Substitutions in a nanobody against a Myxococcia PilZ domain-containing protein

The starting design was a 122-residue nanobody (VHH), modelled against a largely helical surface of a PilZ domain-containing protein from Myxococcia.

Target sequence: MAYHLRKRRKAPRAPLNRPVQLQAGKHKLVCRGIEVGSGGMSLWSEKTFKPDTMVTVSFTLPASATTITAMARVAWCRQPASGRSLGRLGLQFVALSREERQGIRSFVNRLAKNYRDLHILLSMNKWKMDKLQQLARRANLDSYRDVQDLKKRVAKAMDGFRV

Starting design: QVQLQESGGGLVQAGGSLRLSCAASGNVLSIAITGWYRQAPGKERELVAGITSSGSTDYADSVKGRFTISRDNAKNTVYLQMNSLKPEDTAVYYCAVYAPRSSRELRVLKYWGQGTQVTVSS

Folding the sequences together gives this model.
């Protein structure tokens, strides 16, 4: 029996964790990226917006000076959890140039390889601490607290890379 | 199942060179960490050199500058170029591959080759 009840994205997504400028009508705010893929992204946001609201987002990918500007539709939103100030937004890209879409795909593919290498290293019985730190830097994870924190963050991100 | 076949071992004089090959069945090396290990009689198996799927390499201190690991994804093969060989490099050399079954799985499996003997005479 196939798992037809599980919804999966058509394209993998990578952790972003960078500023994202968002404009919805007269509202302008800076959000923090959670994940990005060629079809859309998710954000931490001080404001939430109803599904189907049209927005414009601007952001850069790590190691790139080029600003990506995309039109997107709000696909879902989540209110802040009790005691927290940030909710979450899910965006579906509506207009994105072919070059920008390919740039996002290349970033996601590169980061997926770095995360896979890190995941494999962490799954081995022995590892060198300096190699672990090197791979964590390549995965944009060089600010982790300890190895357990790193394992948890890597495992969570690996779900996002799955199609 | 991934199968690994090492080749290129043999007898060589000190100061000589050998090139080991590890051919993998299936297209696993593009998503794997691959390494060469060696085991001398009476000693534990030790990592000699490794290469990640992204191409990052690492070496044991005892072989740095003398050994070079490389990968050819089109041939699904990993190589170990061993130069300036010493008698203490005498061991059975094993290829090992750490990989998930696919890019969609989290579980990492470990595959070993059968080993190839390298003997360095004085």
């Amino acid at each position: 029996m196939a798992y037809h009840l599980r919804k999966r994205r058509k394209a993998p997504r990578a952790p972003l964790n960078r500023p994202v400028q968002l404009q919805a009508g007269k509202h302008k705010l800076v959000c923090r990226g959670i994940e990005v893929g060629s079809g859309g992204m998710s954000l931490w946001s001080e404001k939430t917006f109803k599904p189907d609201t049209m927005v414009t987002v601007s952001f850069t990918l790590p190691a790139s000076a080029t600003t990506i500007t995309a039109m997107a539709r709000v696909a879902w939103c989540r209110q802040p959890a009790s005691g927290r100030s940030l909710g979450r937004l899910g965006l579906q890209f509506v207009a994105l140039s072919r070059e920008e879409r390919q740039g996002i795909r290349s970033f996601v593919n590169r980061l997926a390889k770095n995360y896979r290498d890190l995941h494999i290293l962490l799954s081995m019985n022995k590892w060198k601490m300096d190699k672990l730190q090197q791979l964590a830097r390549r995965a944009n994870l060089d600010s982790y607290r300890d190895v357990q924190d790193l394992k948890k963050r890597v495992a969570k991100a690996m779900d996002g890379f799955r199609v | 199942q991934v199968q690994l076949q090492e080749s290129g071992g043999g007898l060589v004089q000190a100061g000589g060179s050998l090139r080991l090959s590890c051919a993998a069945s299936g297209n696993v090396l593009s998503i794997a960490i691959t390494g060469w290990y060696r085991q001398a009689p009476g000693k534990e198996r030790e990592l000699v050199a490794g290469i990640t799927s992204s191409g990052s390499t690492d070496y044991a201190d005892s072989v740095k500058g003398r050994f070079t690991i490389s990968r050819d994804n089109a041939k699904n093969t990993v190589y170990l170029q061993m130069n300036s060989l010493k008698p203490e490099d005498t061991a059975v050399y094993y290829c090992a591959v750490y990989a998930p079954r696919s890019s969609r799985e989290l579980r990492v499996l470990k595959y070993w080759g059968q080993g190839t003997q390298v003997t360095v005479s004085s």

All structures and outcomes here were computed, and none was measured at the bench. Numbering runs sequentially along each chain and follows no antibody scheme.

The binder's CDR2 supplied mostly polar contacts: Thr52, Ser53 and Ser54 hydrogen-bonded to target Asp117, and Asp58 formed a salt bridge with target Lys128. Ile33 in CDR1 and Tyr98, Pro100 and Val108 in CDR3 gathered around target Ile120. This design was the first running best.

1. A99F replaced a CDR3 alanine that only grazed target Ile120. The prediction for A99F suggested poorer binding to the target. The mutant could not be placed reliably, so its contacts were unknown. The ring may have been too large for the base of the loop.

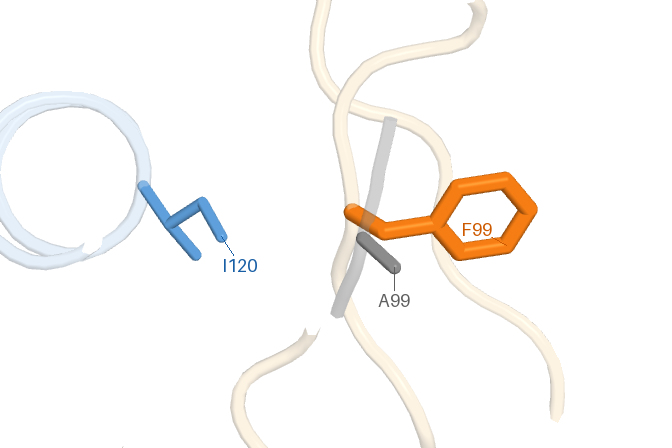
A99F beside target Ile120, with the old side chain gray, the new one orange and target residues blue. In every panel, a dashed line is a polar contact in that particular model; the discussion ignores those that don't recur across predictions.

2. V108M lengthened a CDR3 side chain that rested against target Ile120 and Ser123. It left the binder's predicted hold much looser than that of the running best. No dependable pose emerged. A compact, branched valine probably fitted this spot better than a long, flexible methionine.

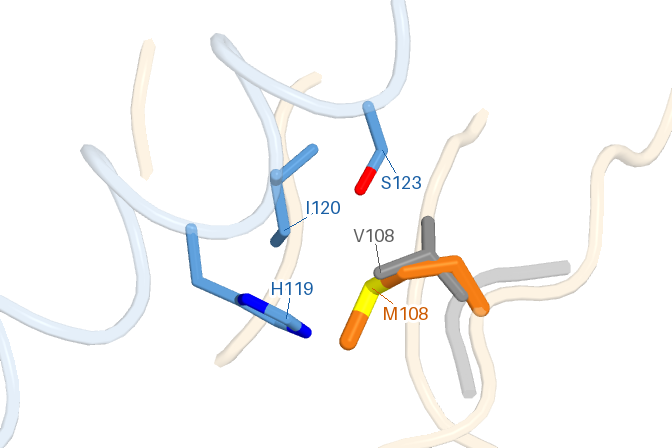
V108M with target His119, Ile120 and Ser123.

3. P100Y exchanged the CDR3 proline lying against target Ile120 for tyrosine. Versus the running best, the mutant was predicted to bind far more weakly. Its position on the target was uncertain, perhaps because a rigid aromatic ring crowded the helix.

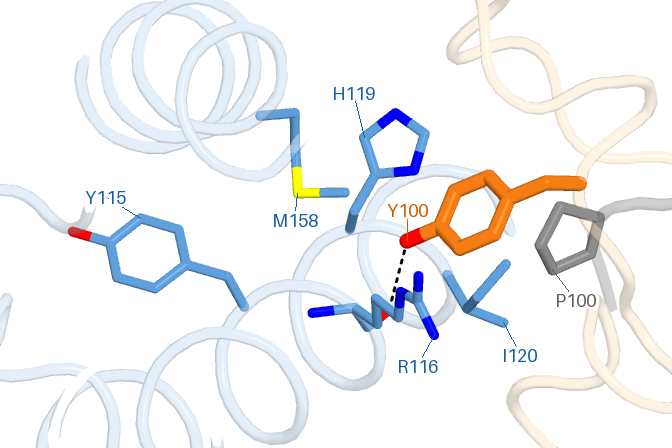
P100Y with target Arg116, His119 and Ile120.

4. D58L and Y98F came together. Binder Asp58 had touched target Lys131 and paired with Lys128, while binder Tyr98 lay on target Ile120 and Met124. The binder carrying both underperformed the running best in predicted binding and had no clear pose. Losing the salt bridge was a plausible cost, but could not be separated from losing the tyrosine hydroxyl.

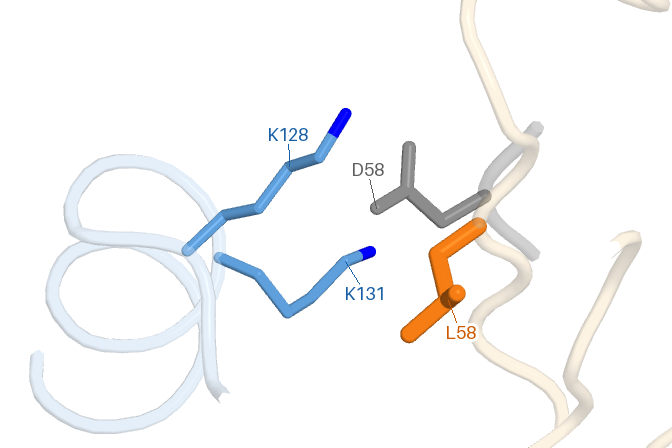
D58L with target Lys128 and Lys131.

5. S53E and S56I replaced CDR2 serines that hydrogen-bonded to target Asp117 and Lys131, respectively. The modelled complex bound more tightly than the running best, and both substitutions were carried forward. Glu53 kept a backbone hydrogen bond to target Asp117, touched Lys113 and formed a salt bridge with Arg116, which may have offset sitting near the like-charged Asp117. Ile56 traded a hydrogen bond for packing against target Gln134, Leu135 and Arg138, probably burying more nonpolar surface. Elsewhere, binder Asp58 reached target Trp127, and binder Lys64 came near the similarly positive target Lys128. Neither substitution could be credited alone.

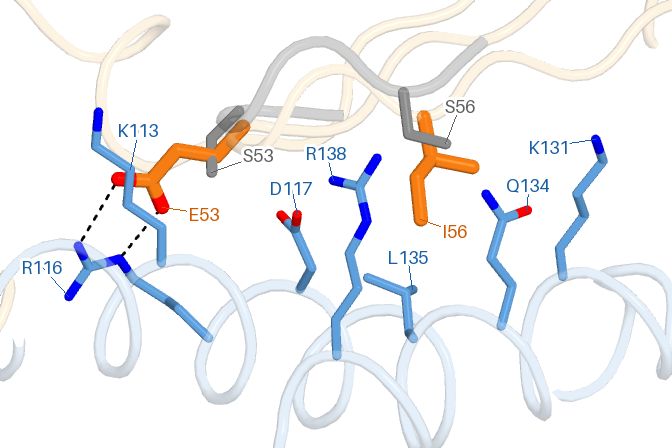
S53E and S56I with target Lys113, Arg116, Asp117, Gln134, Leu135 and Arg138.

6. G50Y, D58E and A99P were combined. Binder Gly50 and Ala99 had only brushed target Trp127 and Ile120, respectively, while Asp58 contacted target Trp127, Lys131 and its salt-bridge partner Lys128. With these included, the binder was expected to fall far short of the running best. No trustworthy placement was found. Bulk at 50, a longer acid at 58 or a constrained backbone at 99 could each have been responsible.

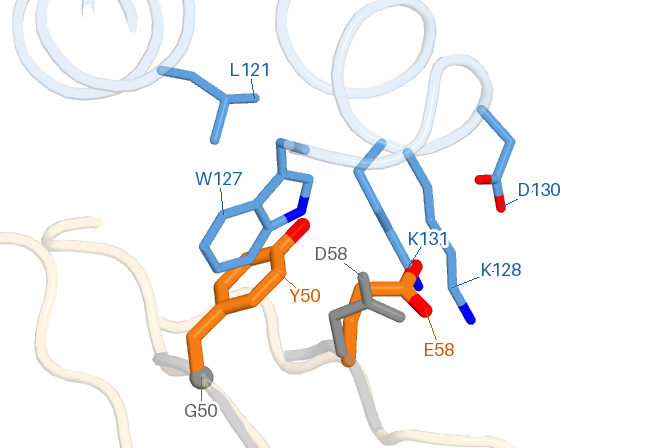
D58E and G50Y laid onto the earlier pose, with target Trp127, Lys128 and Lys131.

7. T52L and S54Y replaced two small CDR2 residues that hydrogen-bonded to target Asp117. Modelling the pair suggested much poorer binding and left the pose unresolved. Short hydroxyl side chains suit a carboxylate at close range, and the larger replacements probably disrupted that arrangement.

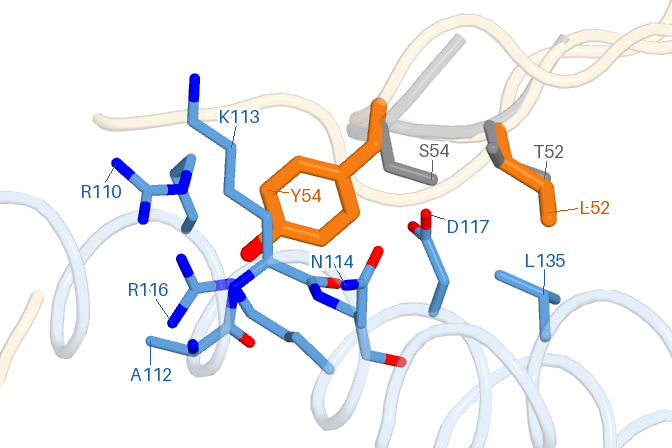
T52L and S54Y laid onto the earlier pose, with target Lys113, Asn114 and Asp117.

8. I31K, Y98R and S103E introduced three charges. Binder Ile31 had leaned on target Arg116 and Tyr98 on target Met124, while Ser103 skimmed target Arg162. Together they left the predicted hold tighter, and this mutant became the running best. Arg98 lay across target Ile120 and Met124, plausibly using its long aliphatic stem. Lys31 stayed against target Arg116 despite their like charges, and Glu103 remained marginal. Three binder contacts disappeared: Ile33 with target Asp117, Asp58 with target Trp127, and the Tyr59 backbone hydrogen bond to target Lys128. The contacts did not clearly explain the gain.

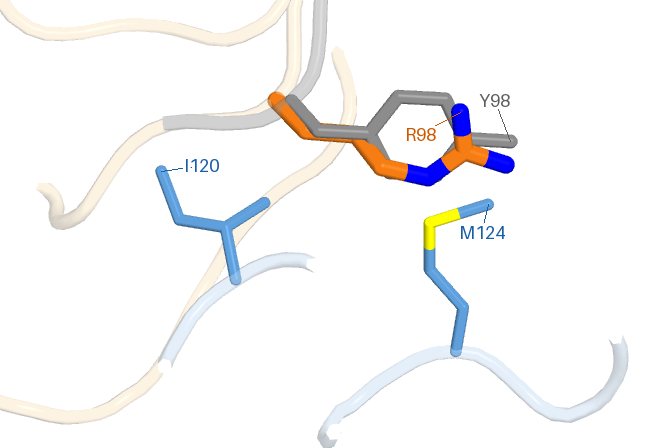
Y98R with target Ile120 and Met124.

9. S54Y alone replaced the serine that held target Asp117 through backbone and side-chain hydrogen bonds. Against the running best, this mutant's computed binding was far weaker. It lacked a reliable pose. Tyrosine here was thus damaging even with binder Thr52 intact, probably because its ring could not fit where the serine sat.

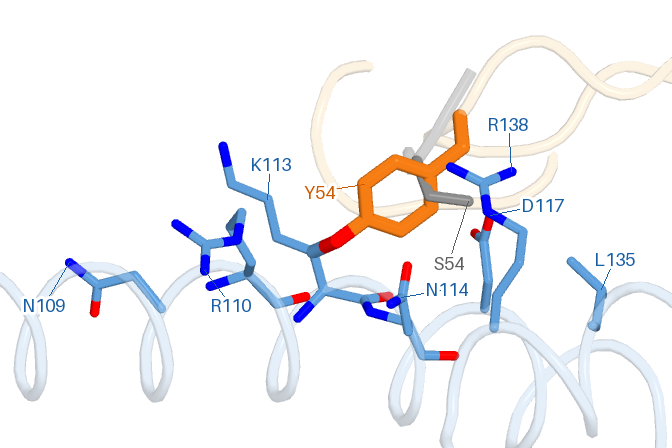
S54Y with target Asn114, Asp117 and Arg138.

10. K31N, I33L and T57S altered binder residues that touched target Arg116, touched Ile120 and made a backbone hydrogen bond to Lys131, respectively. The binder carrying them underperformed the running best in modelled binding. All three contacts persisted, so they offered no explanation. Losing beta-branching at 33 and 57 might have changed the local fit.

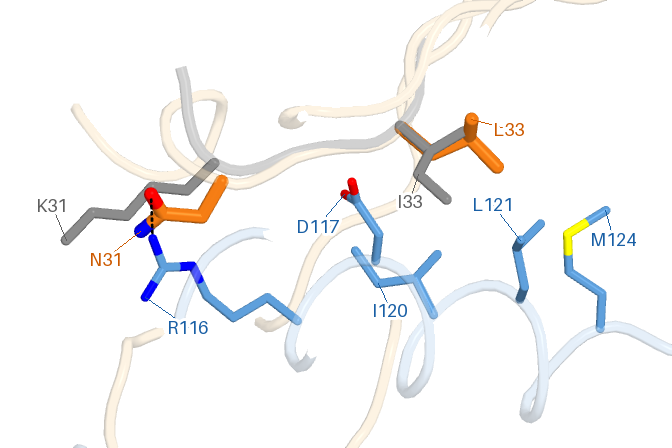
I33L and K31N with target Arg116, Asp117 and Ile120.

11. I56D put an acid in place of the isoleucine nestled against target Gln134, Leu135 and Arg138. The complex was predicted to bind much less tightly than the running best, with no settled geometry. Although target Arg138 offered an opposite charge, this patch appeared to favor nonpolar packing over a short carboxylate that is costly to bury.

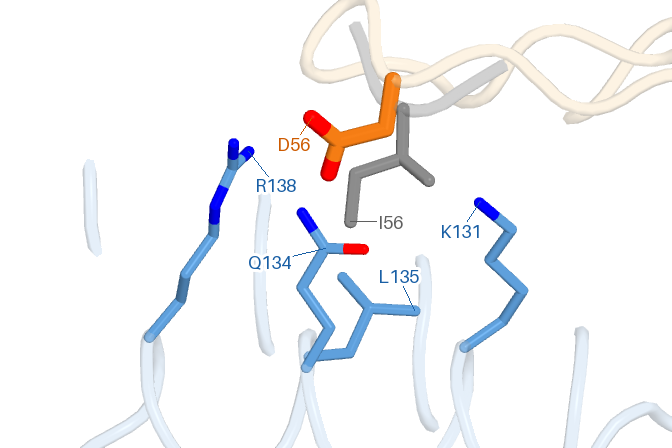
I56D laid onto the earlier pose, with target Gln134, Leu135 and Arg138.

12. S54Y and S102N changed the serine bonded to target Asp117 and a CDR3 serine with no lasting target contact. With both present, the binder was expected to trail the running best by a wide margin. New contacts could not be assigned. S54Y had caused a large drop alone, so little could be learned about Asn102.

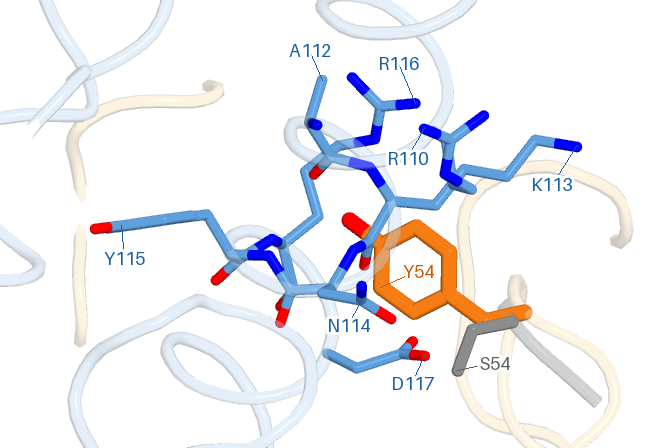
S54Y laid onto the earlier pose, with target Lys113, Asn114 and Asp117.

13. R98H and R101P removed two CDR3 arginines, the first lying on target Ile120 and Met124, the second without a consistent partner. The calculation suggested far poorer binding and gave no convincing pose. Proline may have distorted the loop, or histidine may have fitted badly, but the pair did not distinguish these.

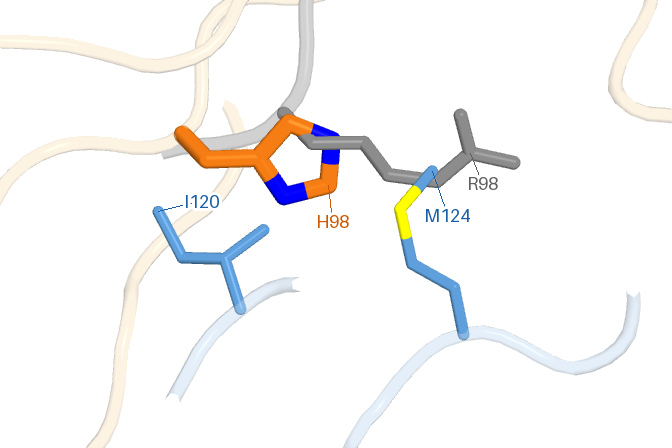
R98H with target Ile120 and Met124.

14. R98A and L106S shortened two CDR3 side chains. Arg98 had covered target Ile120 and Met124, and Leu106 had met target His119, Met158 and Arg162. The predicted hold stayed about as it was, and the running best was retained. Ala98 scarcely reached its neighbors, and Ser106 kept only the backbone hydrogen bond to target His119. Binder Glu103 gained a backbone hydrogen bond to target Arg162. That may have compensated, or the lost packing may have mattered little.

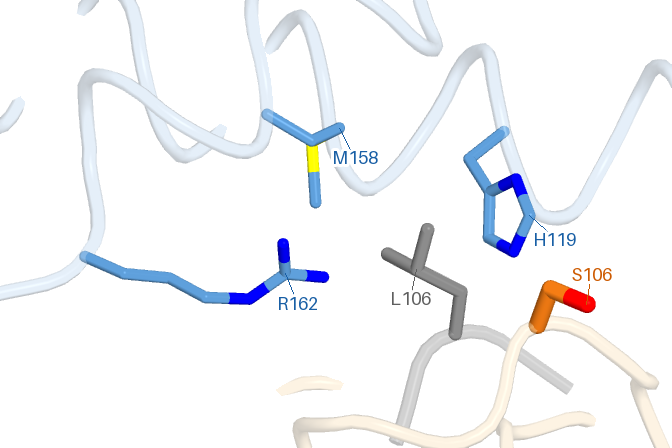
L106S with target His119, Met158 and Arg162.

15. I56R, P100G and L106A were made together. Ile56 had pressed on target Gln134, Leu135 and Arg138, Pro100 lightly on target Ile120, and Leu106 on target His119, Met158 and Arg162. Relative to the running best, predicted binding was much weaker, and the pose was uncertain. Arginine may have been repelled by target Arg138, and glycine may have loosened CDR3. L106A seemed a less likely cause, since the previous mutant had tolerated serine there.

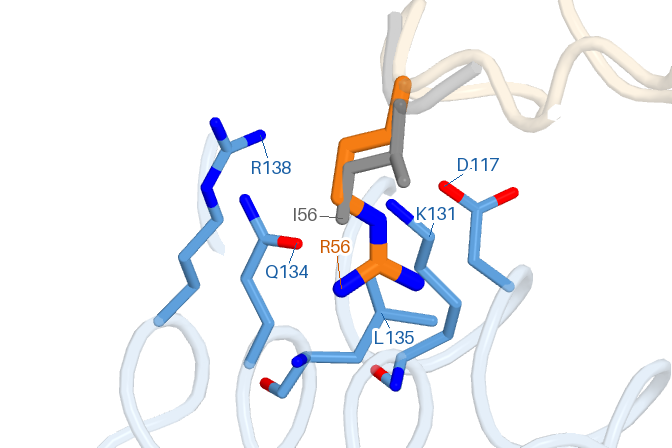
I56R laid onto the earlier pose, with target Lys131, Gln134, Leu135 and Arg138.

16. S54F, D58F and R104Y introduced three aromatic rings. Ser54 had bonded to target Asp117, Asp58 had met target Lys128 and Lys131, and Arg104 had lain against the like-charged target Arg6. This binder greatly underperformed the running best in computed binding and could not be positioned with confidence. Any relief of repulsion was probably outweighed by losing the serine hydroxyl and the salt bridge.

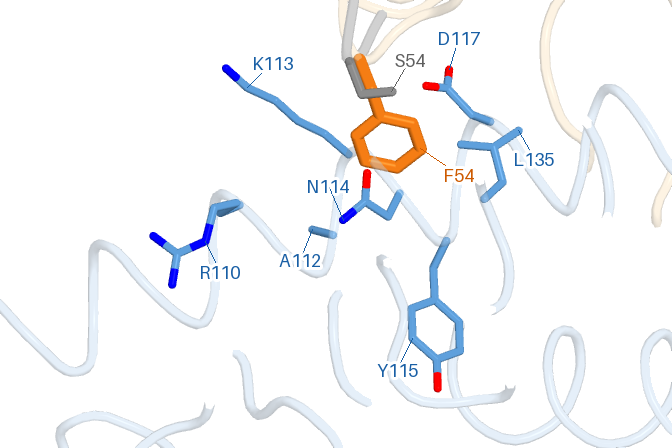
S54F laid onto the earlier pose, with target Lys113, Asn114 and Asp117.

17. P100I replaced the proline that by then made only glancing contact with target Ile120. The modelled complex bound more tightly than the running best, and the substitution was kept. Ile100 packed against target Arg116, His119 and Ile120. A branched aliphatic side chain apparently filled space along the helix that proline left open and tyrosine fitted poorly.

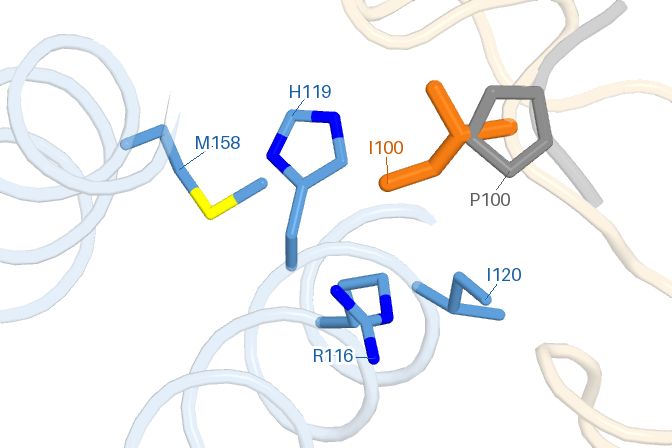
P100I with target Arg116, His119, Ile120 and Met158.

18. T52L and S54Y were repeated on the new running best. Both original residues hydrogen-bonded to target Asp117, and Ser54 also had a backbone hydrogen bond to target Arg138. With the pair included, the binder was expected to lag far behind the running best. Again no credible pose resulted, suggesting that better CDR3 packing could not replace the polar contacts in CDR2.

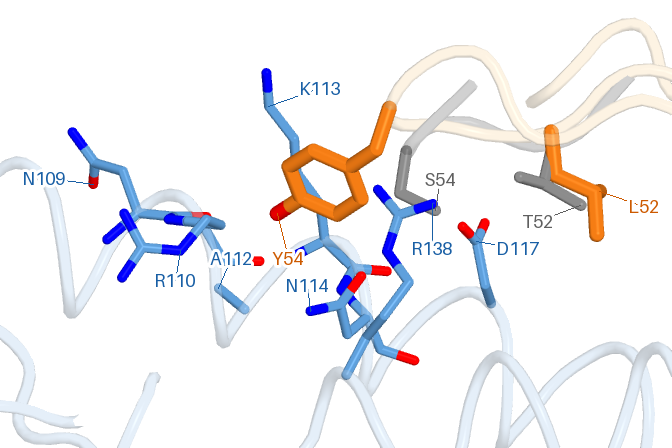
T52L and S54Y laid onto the earlier pose, with target Asn114, Asp117 and Arg138.

The best design overall was mutant 17, carrying I31K, S53E, S56I, Y98R, P100I and S103E. Its predicted binding was far better than the starting design's, and its interface was modelled with moderate confidence.

Final design: QVQLQESGGGLVQAGGSLRLSCAASGNVLSKAITGWYRQAPGKERELVAGITESGITDYADSVKGRFTISRDNAKNTVYLQMNSLKPEDTAVYYCAVRAIRSERELRVLKYWGQGTQVTVSS

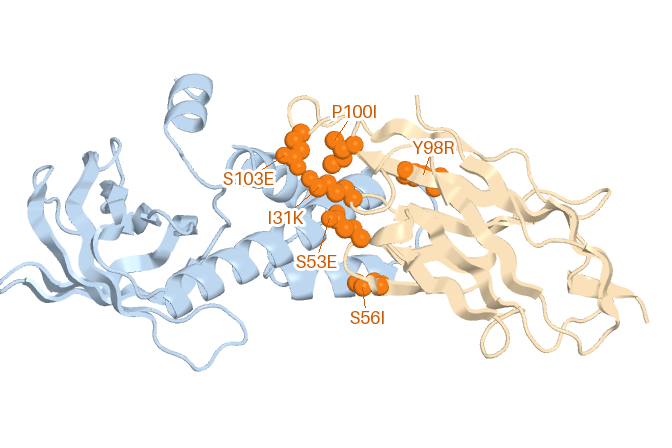
The whole final complex, with the target pale blue, the binder pale orange and side chains that differ from the start as orange spheres.

Against this target, the predictions favored small hydroxyl residues at binder positions 52 and 54, facing target Asp117, with Glu53 and Asp58 pairing with target Arg116 and Lys128. Around these polar contacts they favored branched aliphatic side chains: Ile56 beside target Leu135, and Ile33, Ile100 and Val108 around target Ile120. Only Ile100 was shown to be an improvement on its own. The side chains of binder Arg98 and Leu106 appeared more dispensable. The predictions argued against aromatic rings at 54, 99 and 100, aspartate at 56 and methionine at 108. They also disfavored arginine at 56, replacing Asp58 and adding prolines to CDR3, though those were tested only alongside other substitutions.